User: What is the target, and where does the binder sit?

Advisor: It is large ribosomal subunit protein uL23 from Gemmatimonadota. The site combines hydrophobic side chains and exposed backbone from both ends of the chain and a helix between them. All structures and binding outcomes here are computed predictions, not measurements.

User: Here is the target: MSSLYRTIVRPLITERTSAAYQDRGEYTFEVAPDATKLNIKEAVERLFGVKVTGVWTSIARGKARRVGQSIGRRPHTKKAIVKLRDGDTIAIFEG

And the starting 84-residue minibinder: GIEKYEKRLREAFEEARKAKNKKDASKILVKAFKKEYKLMKKEVREKGLDVLKYVRILANLYFRLSVRLMEEMDEREKEEAANQ

Predicted starting complex, target first:
Amino acid sequence: MSSLYRTIVRPLITERTSAAYQDRGEYTFEVAPDATKLNIKEAVERLFGVKVTGVWTSIARGKARRVGQSIGRRPHTKKAIVKLRDGDTIAIFEG
Amino acid sequence: GIEKYEKRLREAFEEARKAKNKKDASKILVKAFKKEYKLMKKEVREKGLDVLKYVRILANLYFRLSVRLMEEMDEREKEEAANQ
């Protein structure tokens, strides 16, 4: 069985998500497709020792790509935007 | 390039896994990450390199090590409780 911590697949670090952190204090992660908001909140809190005050999720459609003579699509990914209690931070997105 | 920062972070992970509890282990790893991350970003900026590229590398390593550390510590706590 996967652990609660593996609910969070990886941090998503791009110019857009770095801007979301800098402008709004929002932390963006890829999460397991079956992750609930409660799973994500608990995982982030336990993994980083922070208090989560908001979680928003969305499904991103996988990129279409050619496979031989047909068009296939990569699996959908699920992402989460997490907001923390004032004063709490996750060091990954600084800078 | 940044191999020295990754190496130091992995060394900190090995130190962190020897800690008595999750709180202490987490403190060791995050302190090392903050130090190495700051140093790495400074070097990358001084060389005029793409900061986001190297940030992704080191941050993803820290994330993976954090997951491994917490899983290992939880398993150790279970084993200790079972031996009580």

The first variant swaps Y to A at position 62 and F to M at 63. Binder Y62 touches target I92, while F63 covers I8 through P11, L47 and F48. Does this hurt or help?

Advisor: It hurts predicted binding greatly, so the start remains the working design. A62 has no lasting contact, and M63 meets target I8, P11, F29 and F48. Lost packing is a plausible cause, but the swaps' effects cannot be separated.

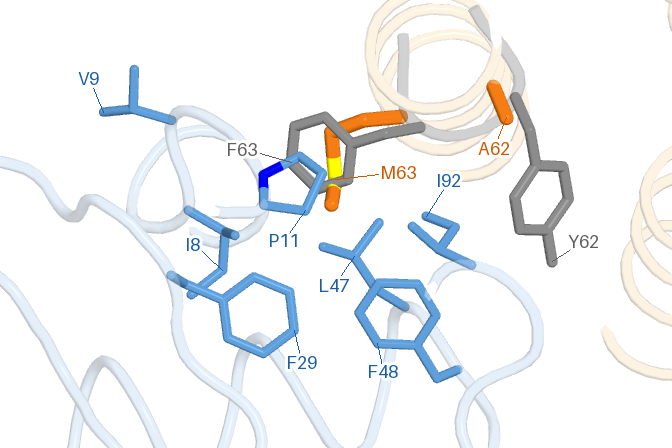
Y to A at 62 and F to M at 63, with old side chains gray, new ones orange, and target residues including P11, F48 and I92 blue. Here and below, any dashes link polar atoms that lie close in one sampled model; the text goes by what most predictions agree on, which may be fewer bonds.

User: Before I order A to Y at 59 and M to Y at 70, does binding suffer? The old residues touch target I92 and Y5, respectively.

Advisor: Yes, predicted binding suffers badly, and no reliable complex emerges. The larger rings may crowd the interface.

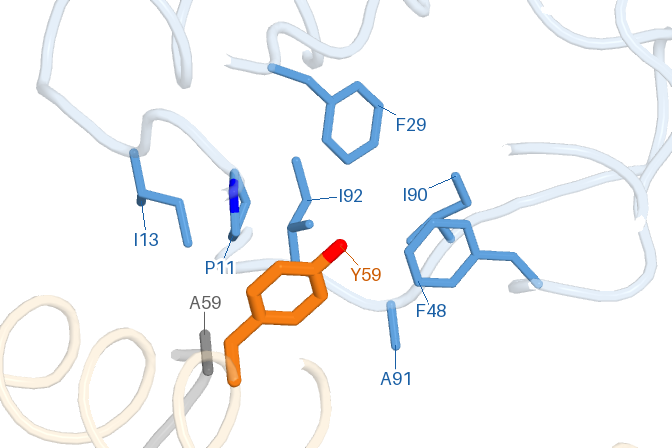
A to Y at 59, near target P11, I13 and I92.

User: How do R to L at 45 and F to G at 63 affect the bound state? R45 grazes target G95, and F63 covers the patch around P11 and F48.

Advisor: The modelled complex is strongly destabilised, with no dependable placement. Glycine removes packing and can weaken a helix, though either swap could contribute.

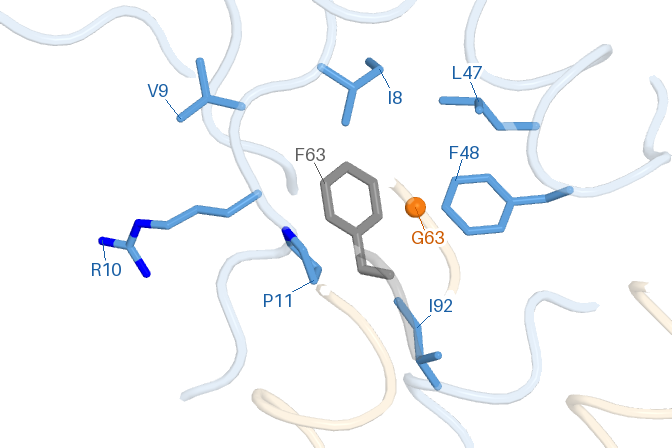
F to G at 63, near target I8, P11 and F48.

User: Does A to Y at 59 with M to W at 70 help or hurt? The originals lie against target I92 and Y5.

Advisor: It hurts severely in the prediction, leaving the binder's position uncertain. Excess bulk is again a possible cause.

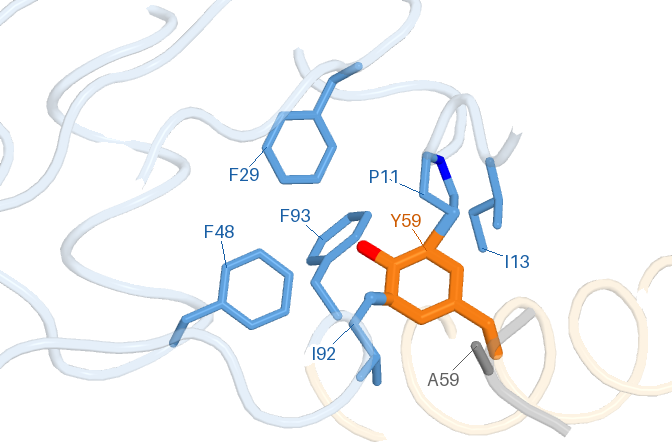
A to Y at 59, near target P11, F48 and I92.

User: Would ordering K to W at 34 with K to N at 41 cost me binding? K34 rests on target A91, and K41 hydrogen-bonds to E94's backbone.

Advisor: Yes, a large loss is expected. Asparagine may be too short to reach that backbone, but there is no trustworthy structure to check.

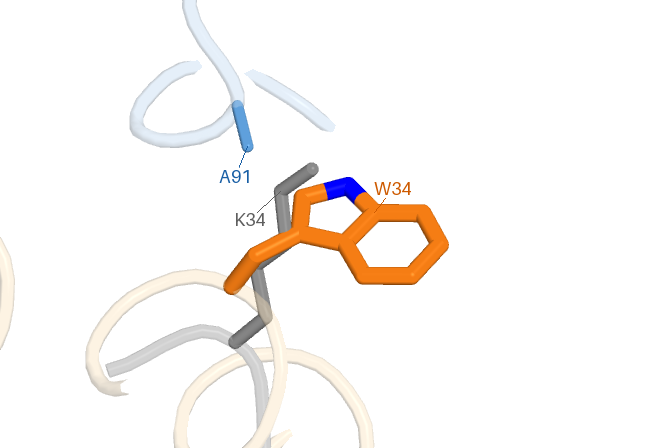
K to W at 34, beside target A91.

User: What does M to W at 70 alone do to the bound state? M70 leans on target Y5.

Advisor: It is greatly destabilised, with no convincing arrangement predicted. This swap suffices to do the damage, probably because tryptophan is too large here.

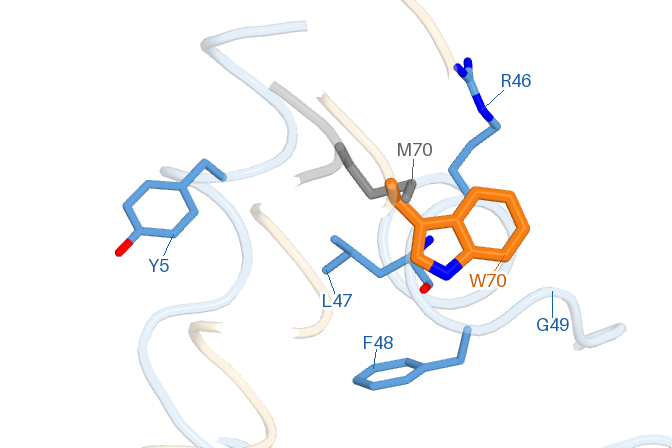
M to W at 70, near target Y5, R46 and L47.

User: Say whether F to M at 33 with D to S at 74 hurts or helps. F33 touches target A91 and I92. D74 contacts and hydrogen-bonds to Y5, and forms a salt bridge with R46.

Advisor: It hurts predicted binding sharply, and the complex is unresolved. Losing the ring, the charge or both could be responsible.

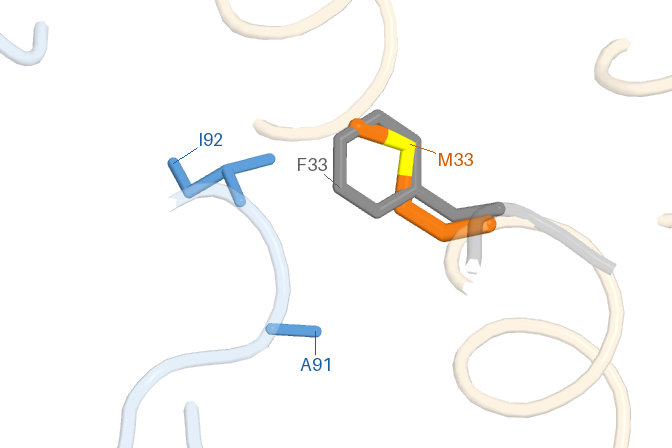
F to M at 33, beside target A91 and I92.

User: Before I order S to T at 26, does it hurt? S26 has no persistent target contact.

Advisor: Yes, predicted binding suffers. T26 has no persistent contact either, so contacts do not explain it.

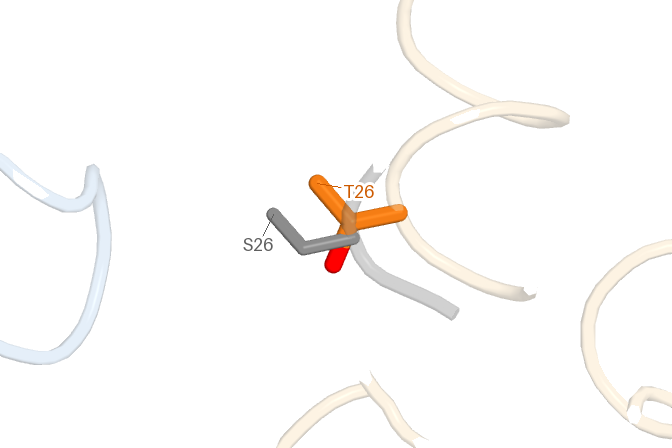
S to T at 26, with no target residue close enough to show.

User: How would you characterise F to L at 63? The ring spans target I8 through P11, L47 and F48.

Advisor: The predicted bound state is stabilised, and this becomes the working design. L63 keeps target I8, R10, P11 and F48, while binder E71 shifts its packing from R6 to Y5. A compact hydrophobic side chain may settle more comfortably here.

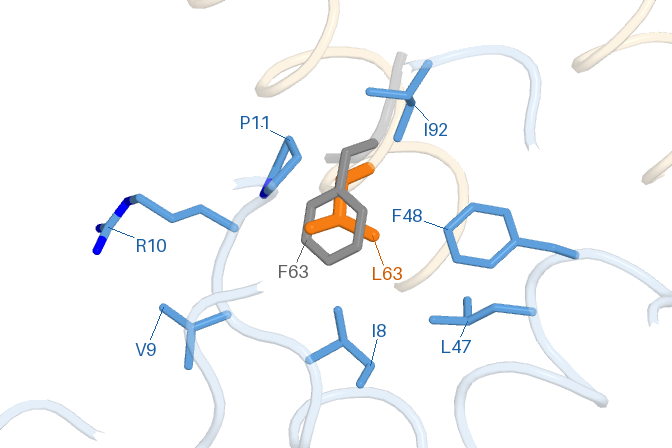
F to L at 63, near target I8, R10, P11 and F48.

User: Do K to Y at 41 and M to A at 70 help or hurt? K41 now hydrogen-bonds to target backbone at E94 and G95, and M70 touches Y5.

Advisor: They hurt predicted binding greatly. A70 still touches Y5, but Y41 has no stable partner, and binder Y37 moves from target I92 to E94. Lost lysine bonds or thinner packing could each matter.

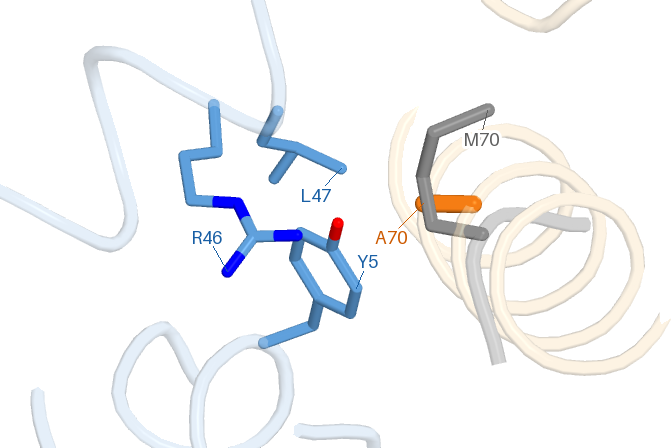
M to A at 70, near target Y5, R46 and L47.

User: If I order Y to K at 37, does binding suffer? Y37 lies against target I92 and hydrogen-bonds to its backbone.

Advisor: No, it is predicted to help, and the working design takes it. K37 bonds to the backbone of target A91, I92 and E94. Binder K34 gains a salt bridge to E94, while K41 loses its bond there. Lysine's flexible, charged tip probably suits clustered carbonyl oxygens.

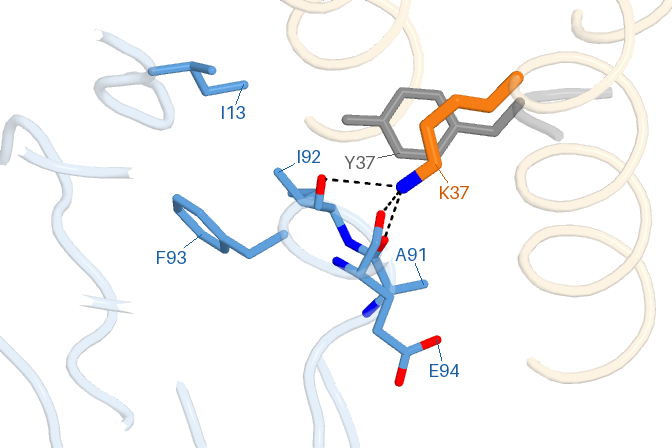
Y to K at 37, near target A91, I92 and E94.

User: How does the bound state respond to R to Q at 56 with S to L at 66? R56 hydrogen-bonds to target I13's backbone, and S66 just brushes L47.

Advisor: It is stabilised in the prediction, so both swaps carry forward. Q56 bonds to target backbone at P11 and I13, and L66 nestles against L47 and F48. Either the added bonding or the hydrophobic burial could explain the gain.

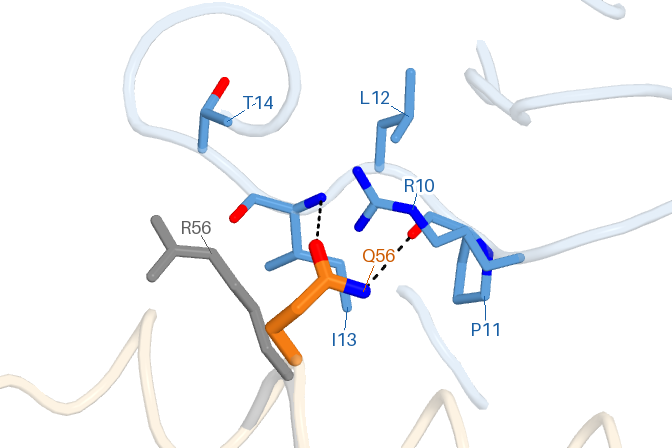
R to Q at 56, near target P11 and I13.

User: Does A to Y at 59 alone help or hurt? A59 now only skims target P11, I13 and I92.

Advisor: It hurts predicted binding. Y59 presses against those residues, but binder F33 and K37 lose target A91, and V67 loses L47. The ring may wedge the surfaces apart.

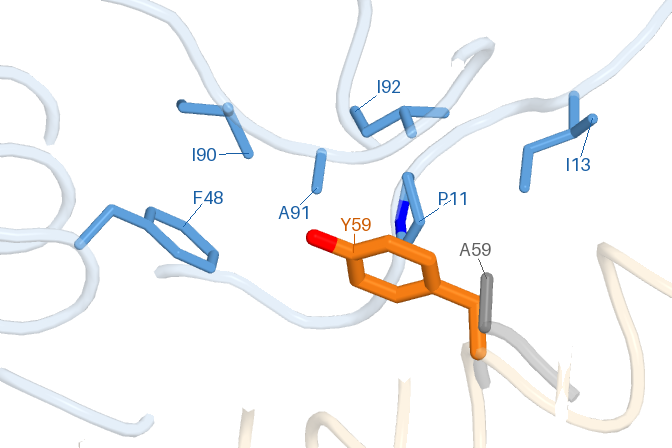
A to Y at 59, among target P11, I13 and I92.

User: Before K to R at 37 goes on my order sheet, does it hurt? K37 bonds to target backbone at A91, I92 and E94.

Advisor: No, it is predicted to be essentially neutral, and K37 stays. Arginine makes the same bonds, suggesting that either long, positive side chain serves.

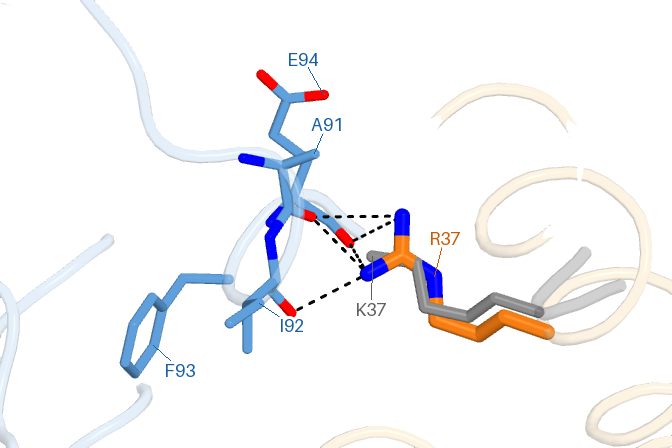
K to R at 37, near target A91, I92 and E94.

User: What is the impact of Q to A at 56? Q56 touches target I13 and bonds to backbone at P11 and I13.

Advisor: The modelled bound state is about as stable, and Q56 stays. A56 merely grazes I13, so those bonds seem dispensable. That points to L66 as the likelier source of the earlier gain.

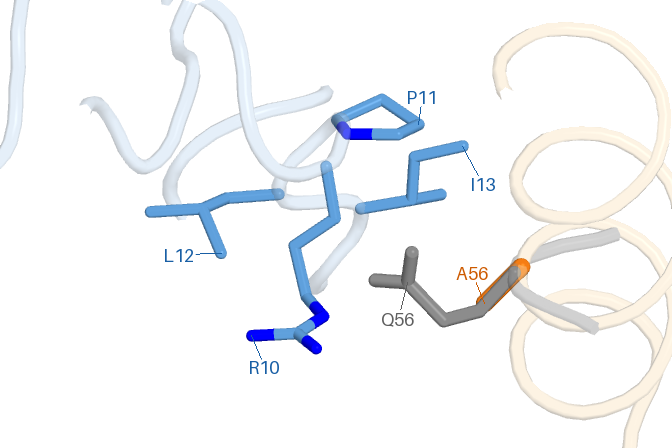
Q to A at 56, near target P11 and I13.

User: Does L to Y at 66 hurt or help? L66 sits against target L47 and F48.

Advisor: It hurts predicted binding. Y66 keeps both partners and bonds to L47's backbone, but other contacts shift: binder F33 and K34 lose target A91, and L63 trades I8 for I92. The bigger ring may disturb the overall fit.

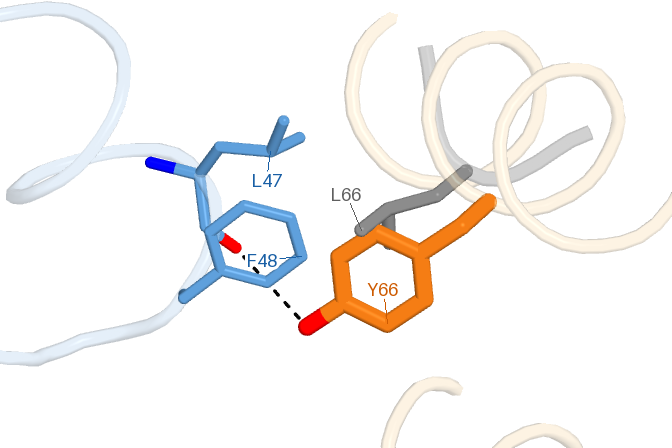
L to Y at 66, beside target L47 and F48.

User: Would I lose binding by ordering N to Q at 60? N60 lightly touches target R10 and P11.

Advisor: No, little change is expected, and N60 stays. Q60 contacts both more fully, apparently without benefit.

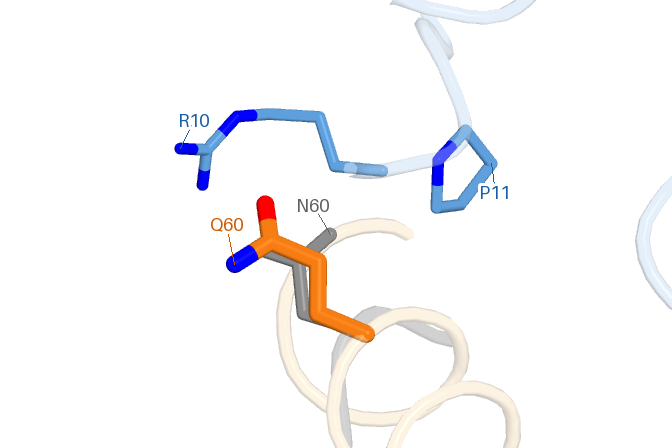
N to Q at 60, beside target R10 and P11.

User: How does L to H at 52 affect the bound state? L52 rests on target T14 and E15.

Advisor: Its predicted stability is essentially unaltered, and L52 stays. H52 keeps those partners, adds target I13 and hydrogen-bonds to S18. That bond may only replace one with water.

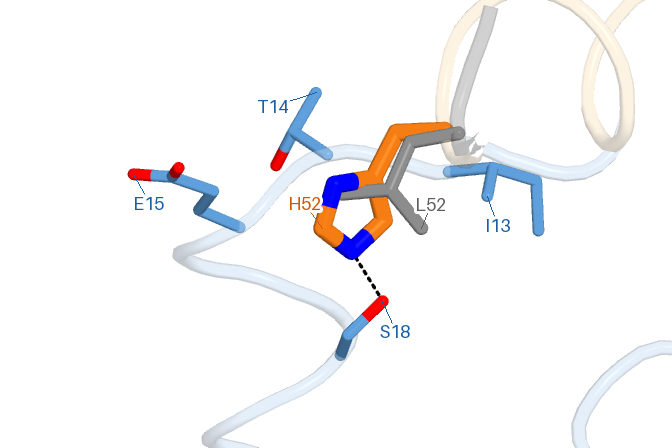
L to H at 52, near target I13, T14, E15 and S18.

User: Which design comes out best, and what does this target want?

Advisor: The best carries Y to K at 37, R to Q at 56, F to L at 63 and S to L at 66, and is predicted to bind far better than the start, with a confidently modelled interface.

Its sequence is: GIEKYEKRLREAFEEARKAKNKKDASKILVKAFKKEKKLMKKEVREKGLDVLKYVQILANLYLRLLVRLMEEMDEREKEEAANQ

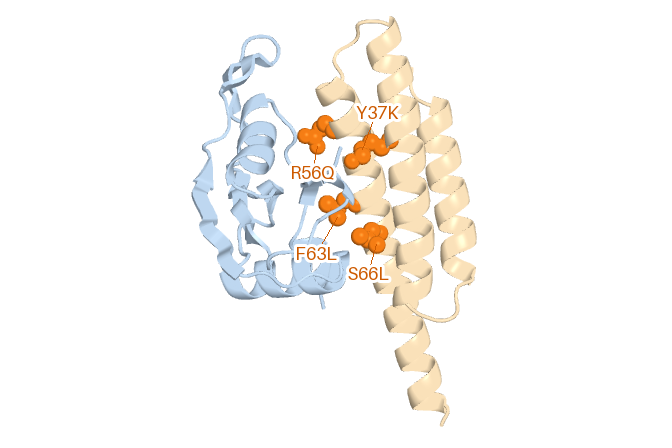
The final complex, with the target pale blue, the binder pale orange and side chains that differ from the start as orange spheres.

The predictions favor leucines at binder positions 63 and 66, covering target I8, P11, L47 and F48, and lysine or arginine at 37, reaching the backbone of A91, I92 and E94. They favor keeping binder A59 small and M70 against target Y5.

Binder F33, K34, K41, Y62 and D74 also line the interface and seem worth keeping, though they change only in paired swaps. Positions 52, 56 and 60 tolerate the alternatives tried. Avoid tyrosine at 59 or 66, tryptophan at 70 and threonine at 26, and be wary of glycine at 63. Side chains that fit appear to matter more than added contacts.